Mutating a helical minibinder against a YceI-like protein

The starting design is a 72-residue minibinder that lays two helices against a mostly loop-built surface of its target, a lipid/polyisoprenoid-binding YceI-like domain-containing protein from unclassified Flavobacteriales. Every structure and binding outcome described here is computed, not measured.

Target sequence: MKALFISIIIILFGLHSQAQDVYRTQNGNMVVTTISADTVLKITTKELLVLLNYQNAKFEIKMDKSTFYTGNDSLDKKLKLMKYEIIEFNGKLDLEYINTNGHPPLDFQVEGILSTNDNIITGTGHLEHISNRGAYSCLLTLKFNIKKDDLGLNLEGLNLKNDIQIEIVQIVLNKAEDQ

Starting binder sequence: SLEEIIMYKARLETLAAMLKVLENRLRALKKAGASEEAIEKVRTQIRILNQMYADTLHMLEEAEIEYEEENQ

Backbone model:
């Protein structure tokens, strides 16, 4: 009886501690850069949900297809109809320790899986600590090179090169409150 | 004091450079399949220096606030 009660308390404390070291935004920017014939094409969104857990270096992106802008009126109209069609990335940074109370600028590799398939993708990035009178945030930059079909946007009518570049440039993530 | 601010900034730069070397060494040890003992030794060094960095950053922030208040 007492051993079971103690185990339940330990589990609850562990879950609460994990939530304290989460940095997040709902307004992340992403640029997908590719080539159609001999022309550079950029596909953008300004509404990424991005989460980084400093305690375990787990990293998550959620992308709503309806937020993407291609510059092609027909495709953009189709994407707007795809509200709540979410592409998720779940991965981990190759950082063993990220001190939430402060750290130097860090370069890292990230590895993870997009929800569209089981392929492992890798990227590189840069992380900076920001403190303003005890309010913590971080500045995050990421770059991935992937196959167009991995992203799952189904860009019919565009003759895209198979290899595409994804950039998330200097987005600000705020430390979650202790709740 | 301005002297303290300059000192703390220099210390942070030194600690950051040391941490960058250790992080790269840790990655190389893992890639080479080094023993867990060798890896943990480097991890311990990284933890110690990260804590020193965070402590020094706090001291710098306090010194900067104090300097601004004295020169208002």
């Amino acid at each position: 009886m007492k051993a079971l009660f103690i185990s339940i308390i330990i589990i609850l404390f562990g879950l609460h501690s994990q939530a304290q070291d989460v940095y997040r935004t709902q307004n992340g920017n992403m640029v997908v850069t590719t080539i159609s014939a001999d022309t550079v094409l950029k596909i953008t969104t300004k509404e990424l949900l991005v989460l980084l857990n400093y305690q375990n270096a787990k990293f998550e992106i959620k992308m709503d297809k309806s937020t993407f802008y291609t510059g092609n009126d027909s495709l953009d109209k189709k994407l707007k109809l795809m509200k709540y069609e979410i592409i998720e990335f779940n991965g981990k940074l190759d950082l063993e320790y990220i001190n939430t109370n402060g750290h130097p600028p860090l370069d890292f590799q990230v590895e993870g899986i997009l929800s569209t398939n089981d392929n492992i993708i890798t990227g590189t990035g840069h992380l900076e600590h920001i403190s303003n009178r005890g309010a913590y945030s971080c500045l995050l930059t990421l770059k991935f090179n992937i196959k167009k079909d991995d992203l799952g946007l189904n860009l019919e009518g565009l003759n895209l090169k198979n290899d595409i570049q994804i950039e998330i440039v200097q987005i600000v993530l705020n430390k979650a409150e202790d709740q | 004091s301005l002297e303290e601010i300059i000192m703390y900034k220099a210390r942070l730069e030194t600690l950051a450079a040391m941490l960058k070397v250790l992080e790269n060494r840790l990655r190389a040890l893992k890639k080479a399949g080094a023993s867990e003992e060798a890896i943990e030794k480097v991890r311990t060094q990284i933890r110690i220096l990260n804590q020193m960095y965070a402590d020094t950053l706090h001291m710098l922030e306090e010194a900067e606030i104090e300097y601004e208040e004295e020169n208002q």

From the binder's first helix, Leu19 rests on target Pro104, Leu26 and Lys30 meet target Glu96, and Arg27 forms a salt bridge with target Asp94 and a hydrogen bond to the backbone of Asp107. From the second helix, Arg43 pairs with target Glu96, Asn50 lies against target Tyr97, and Tyr53 covers target His103 and Pro104. Further along, binder Ala54 sits on target Asn101 and Gly102, and binder Glu61 hydrogen-bonds to target Ser131.

Q: What does N50D, in the second helix, do to the starting design?

A: Predicted affinity is higher, and this becomes the running best. Where asparagine simply lies against target Tyr97, aspartate makes a hydrogen bond, plausibly because a carboxylate is a strong acceptor. Binder Arg27 gains a hydrogen bond to the backbone of target Asp94, and binder Arg43 settles against target Glu96. In exchange, binder Ala54 leaves target Gly102, and binder Glu61 loses its bond to target Ser131.

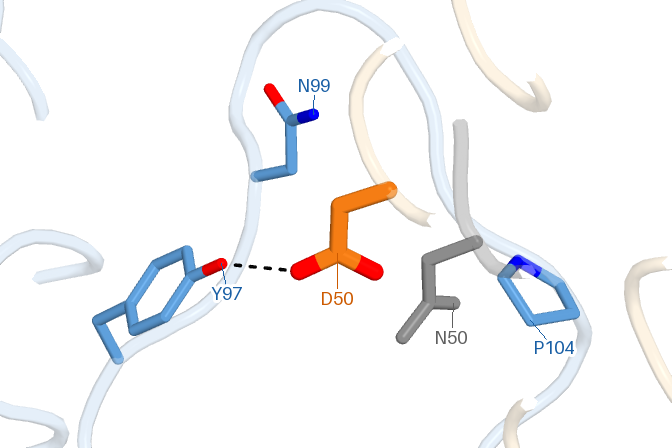
N50D beside target Tyr97, Asn99 and Pro104, with the old side chain in gray, the new one in orange and target residues in blue. Only one of the repeated predictions is pictured each time, with dashes for its possible hydrogen bonds; a bond that most other predictions lack is treated as absent in the text.

Q: How does E23P fare in the first helix?

A: The modelled interface deteriorates, so Glu23 stays. The glutamate only grazes target Leu95, and proline keeps no lasting contact. Binder Lys30 also stops resting against target Glu96. Proline cannot donate a helical backbone hydrogen bond, so it may distort the stretch that carries Lys30.

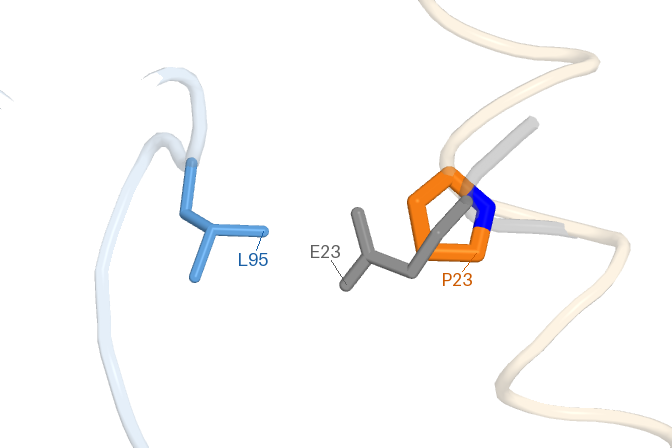
E23P beside target Leu95.

Q: What happens with K30S?

A: Predicted affinity is far lower, and the mutation is dropped. Binder Lys30 lies along target Glu96 and forms a salt bridge with it. Serine is short and uncharged, so losing that pairing is a likely cause. However, the mutant cannot be placed reliably on the target, which leaves its contacts unknown.

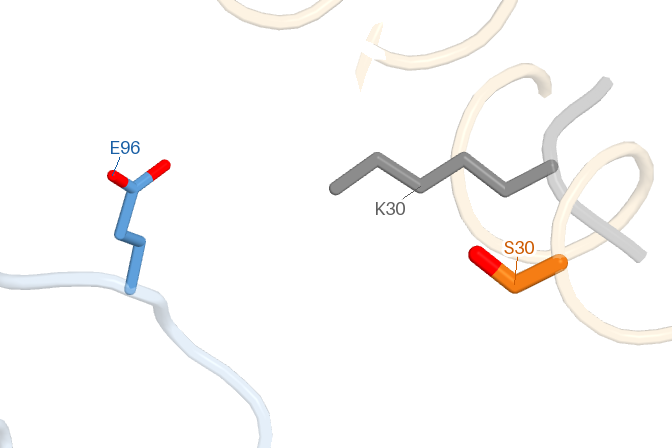
K30S with target Glu96.

Q: What is the effect of I46V in the second helix?

A: The modelled interface deteriorates sharply, and the running best keeps Ile46. Isoleucine just brushes target Tyr97, while valine, one carbon smaller, has no stable contact. So faint a touch hardly explains so large a loss. Ile46 may also help the binder's helices fit together.

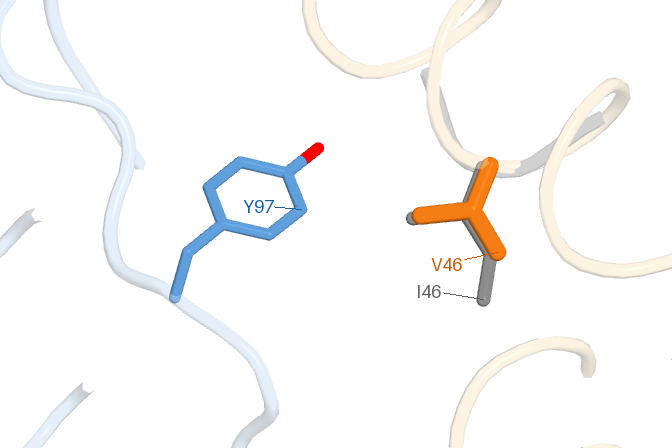
I46V next to target Tyr97.

Q: How does E61Q compare with the running best?

A: It gives lower predicted affinity and is not kept. Both glutamate and glutamine make only marginal contact with target Ser131, so the contacts do not account for the difference. The two are nearly the same shape, which suggests that the negative charge is useful here.

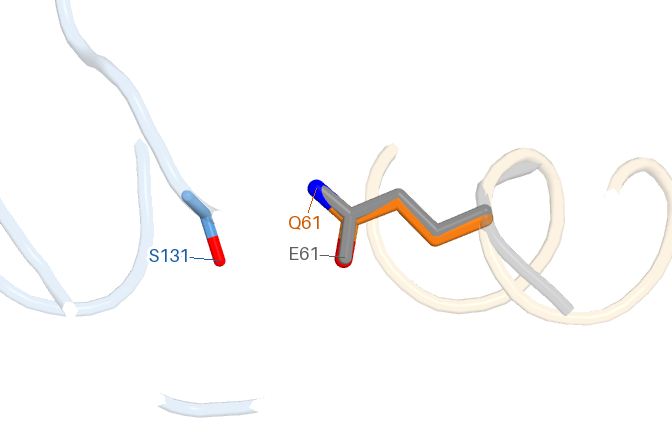
E61Q near target Ser131.

Q: What comes of E13K, a charge reversal in the first helix?

A: The modelled interface improves, and E13K joins N50D in the running best. Neither side chain holds a contact with the target. A change in long-range electrostatics or in the helix's own charge balance could be responsible, but no direct interaction explains the gain.

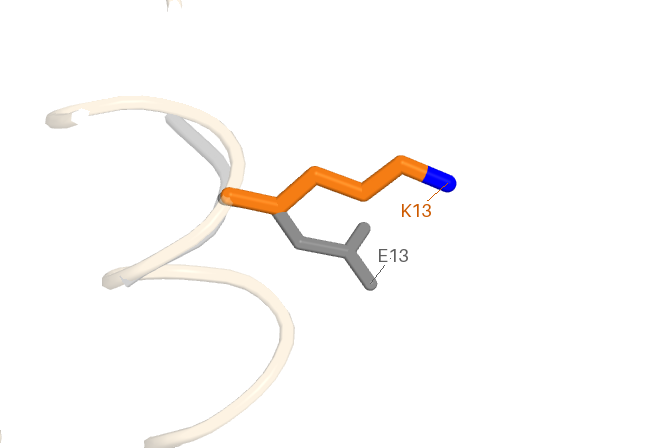
E13K, with no target residue close enough to draw.

Q: What about L60N in the second helix?

A: Predicted affinity is essentially unchanged, and the running best stays as it is. Binder position 60 has no lasting target contact as either leucine or asparagine, which may be why it tolerates a switch from hydrophobic to polar.

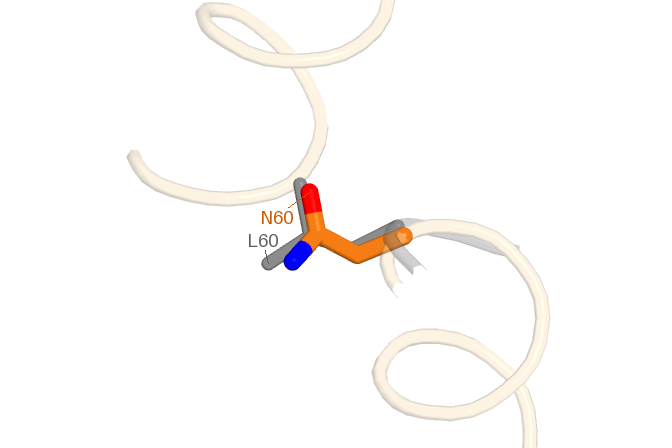
L60N, with no target residue within drawing range.

Q: What does the combination E23T+K30Q+L57T do?

A: The modelled interface deteriorates, and none of these mutations is carried forward. Binder Thr23 grazes target Leu95 just as glutamate does. Gln30 offers target Glu96 a hydrogen bond in place of lysine's salt bridge and close packing. Thr57 gives up leucine's light touch on target Gly102 and His129. A backbone hydrogen bond from binder Asp50 to target Asn99, present in the running best, also disappears. Losing the charge at position 30 would fit the K30S result, but this trial cannot separate the causes.

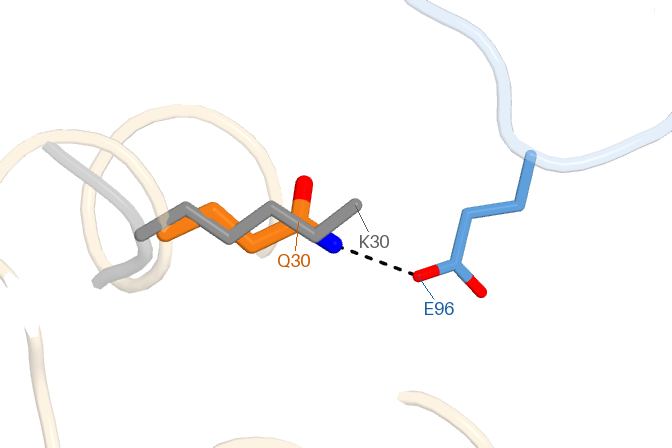
K30Q beside target Glu96.

Q: How does R11M+Q45M+L60N turn out?

A: Predicted affinity is higher, and all three mutations enter the running best. None of these binder positions engages the target steadily before or after, so the contacts give no explanation. L60N alone is neutral, which hints at a role for the methionines, a residue well suited to helices. Neither is tested alone, though, and the effect may need the combination.

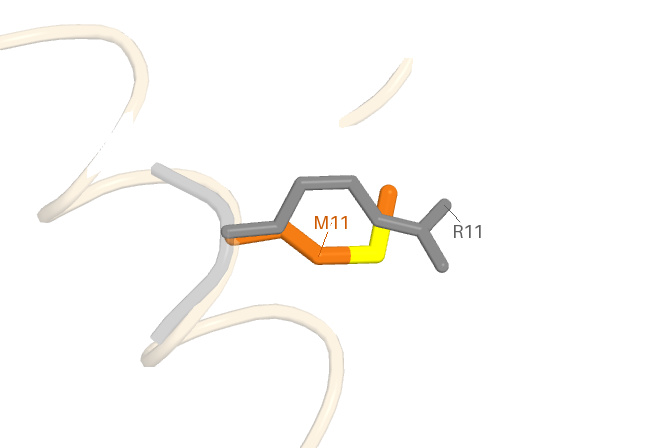
R11M, with no target residue near enough to show.

Q: What follows from E37A in the second helix?

A: The modelled interface holds about level, and the mutation is not adopted. Neither glutamate nor alanine has a regular partner on the target, so this binder charge appears dispensable.

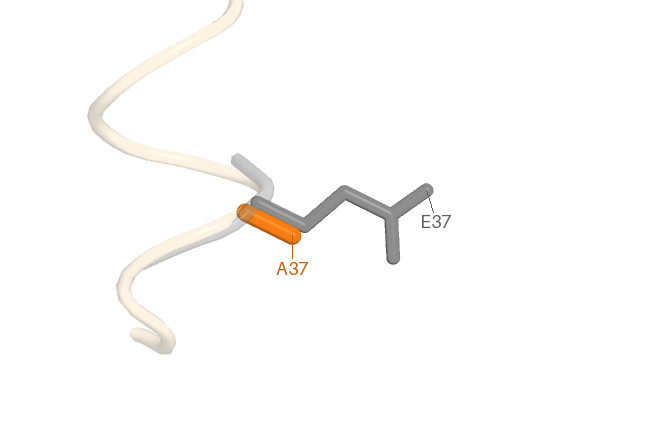
E37A, with no target residue close enough to appear.

Q: And I39K, on the same helix?

A: Predicted affinity stays about the same, so the running best retains Ile39. Neither side chain makes a persistent target contact. Binder Arg27 does lose its hydrogen bond to the backbone of target Asp94, which suggests that this particular bond can go at little cost.

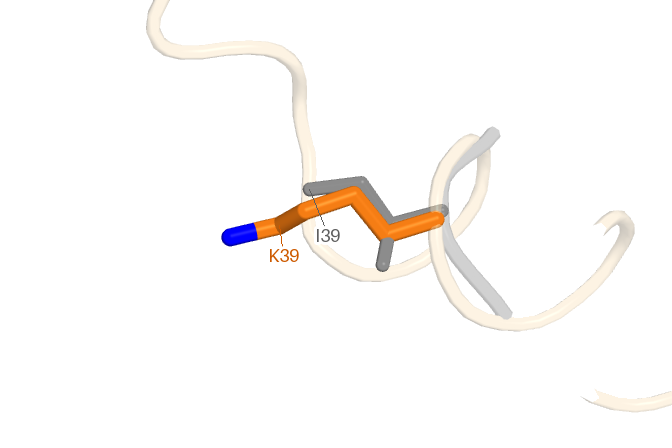
I39K, with no target residue in drawing range.

Q: What does R27W do in the first helix?

A: Predicted affinity is much lower, and Arg27 is retained. The arginine lies against target Asp94, forms a salt bridge with it, and hydrogen-bonds to the backbones of target Asp94 and Asp107. Tryptophan holds none of these contacts. Its rigid, neutral ring probably cannot replace a flexible, positive side chain that donates hydrogen bonds in several directions.

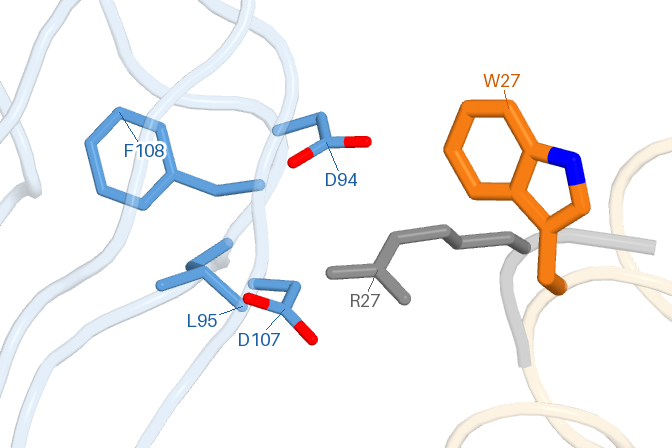
R27W among target Asp94, Leu95, Asp107 and Phe108.

Q: How does the design respond to R43K+D50Y+A54S?

A: The modelled interface deteriorates greatly, and the set is discarded. Binder Lys43 preserves arginine's packing and salt bridge with target Glu96. Tyr50 spreads over target Tyr97, Asn99, His103 and Pro104, but lacks the hydrogen bonds that Asp50 makes to Tyr97 and Asn99. Ser54 keeps the contact with target Asn101 and adds Gly102. Elsewhere, binder Arg47 comes to rest on target Tyr97, while binder Lys30 loses its packing against target Glu96. Trading hydrogen bonds for bulk may be the problem, although no mutation is isolated here. Touching more of the target does not guarantee a better prediction.

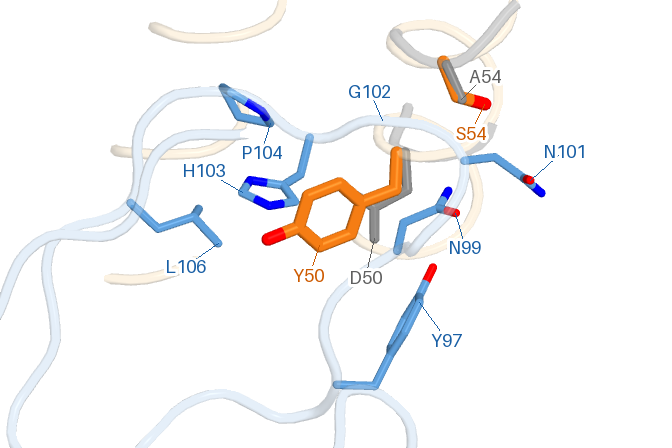
D50Y+A54S with target residues including Tyr97, Asn99, Asn101, Gly102, His103 and Pro104.

Q: What is the result of L26N in the first helix?

A: Predicted affinity is lower, so leucine stays. Binder Leu26 sits snugly against target Glu96, whereas asparagine scarcely reaches it, and binder Lys30 loses its packing there too. The leucine may provide a nonpolar shelf for the glutamate's carbon chain and help position the lysine one turn away.

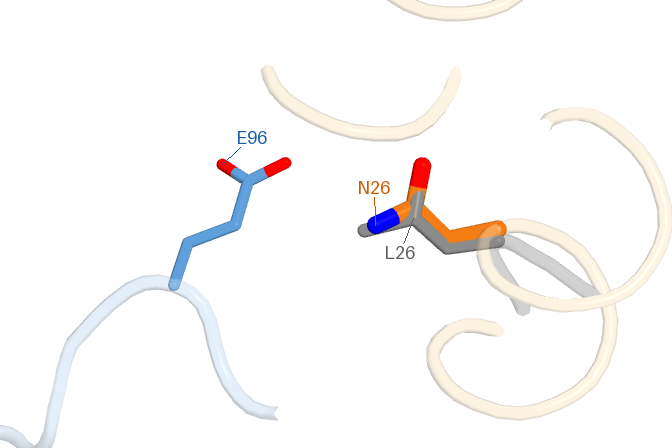
L26N next to target Glu96.

Q: Where does E61R lead?

A: The modelled interface deteriorates, and Glu61 remains. The binder exchanges a glancing contact with target Ser131 for an equally faint one with target Arg133, bringing like charges near each other. Together with E61Q, this suggests that a negative charge suits the position, perhaps through a longer-range attraction to Arg133.

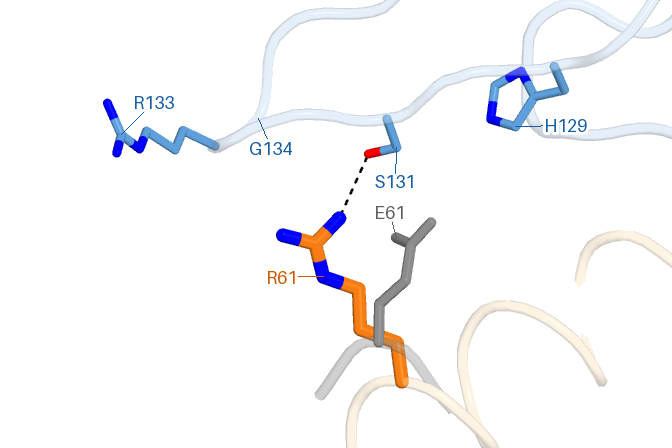
E61R near target His129, Ser131, Arg133 and Gly134.

Q: What does A54Q change in the second helix?

A: Predicted affinity comes out lower, and the running best keeps Ala54. Glutamine maintains alanine's contact with target Asn101 and adds a hydrogen bond to target Asn99, so the contacts alone do not explain the loss. Ordering a long polar side chain and stripping away its water may cost more than the bond returns.

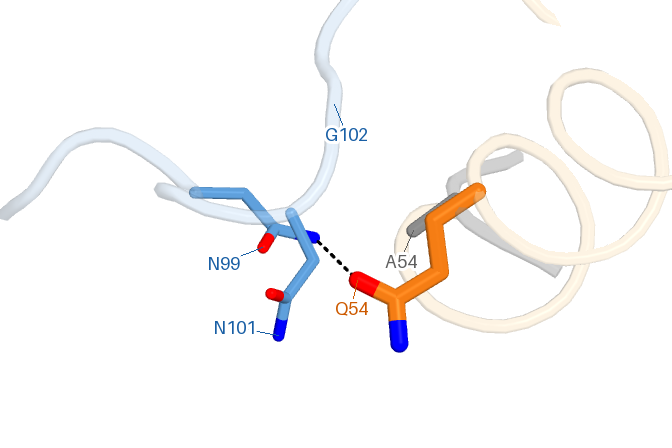
A54Q beside target Asn99, Asn101 and Gly102.

Q: Which design is best overall?

A: It is the one carrying R11M+E13K+Q45M+N50D+L60N. Its predicted affinity is far higher than the starting design's, and its interface is modelled with confidence. Of its mutated residues, only Asp50 steadily contacts the target.

Final binder sequence: SLEEIIMYKAMLKTLAAMLKVLENRLRALKKAGASEEAIEKVRTMIRILDQMYADTLHMNEEAEIEYEEENQ

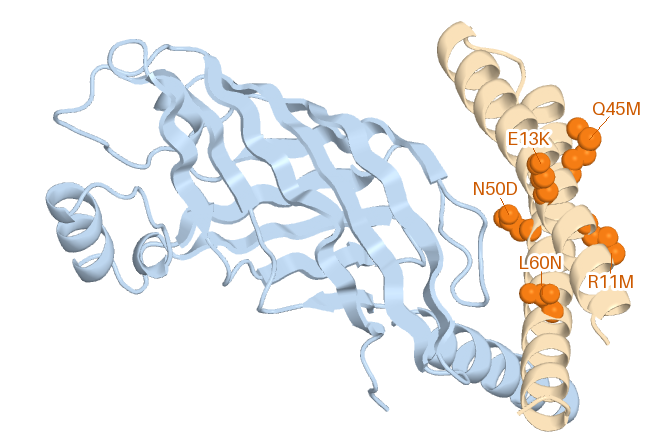
The whole final complex, with the target in pale blue, the binder in pale orange and side chains that differ from the start as orange spheres.

Q: What does this target want from a binder?

A: The predictions favor long, positive side chains facing its acidic loop: binder Arg27 at target Asp94 and the Asp107 backbone, and binder Lys30 and Arg43 at target Glu96, supported by the nonpolar Leu26. Near target Tyr97, they favor isoleucine at binder position 46 and a compact hydrogen-bond acceptor, aspartate, at 50. They also prefer small Ala54 against target Asn101 and acidic Glu61 near target Ser131 and Arg133. Binder Ala16, Leu19 and Tyr53 surround target Pro104 with nonpolar surface, with Tyr53 also covering His103, though no trial tests these positions.

The predictions argue against removing the positive side chains at binder positions 27 and 30, putting proline at 23, making 26 polar, trimming 46, placing a long side chain at 54, or neutralizing or reversing the charge at 61. Bulk at 50 is suspect but is tested only in combination. Positions away from the target are more forgiving, and some mutations there raise predicted affinity without adding a contact.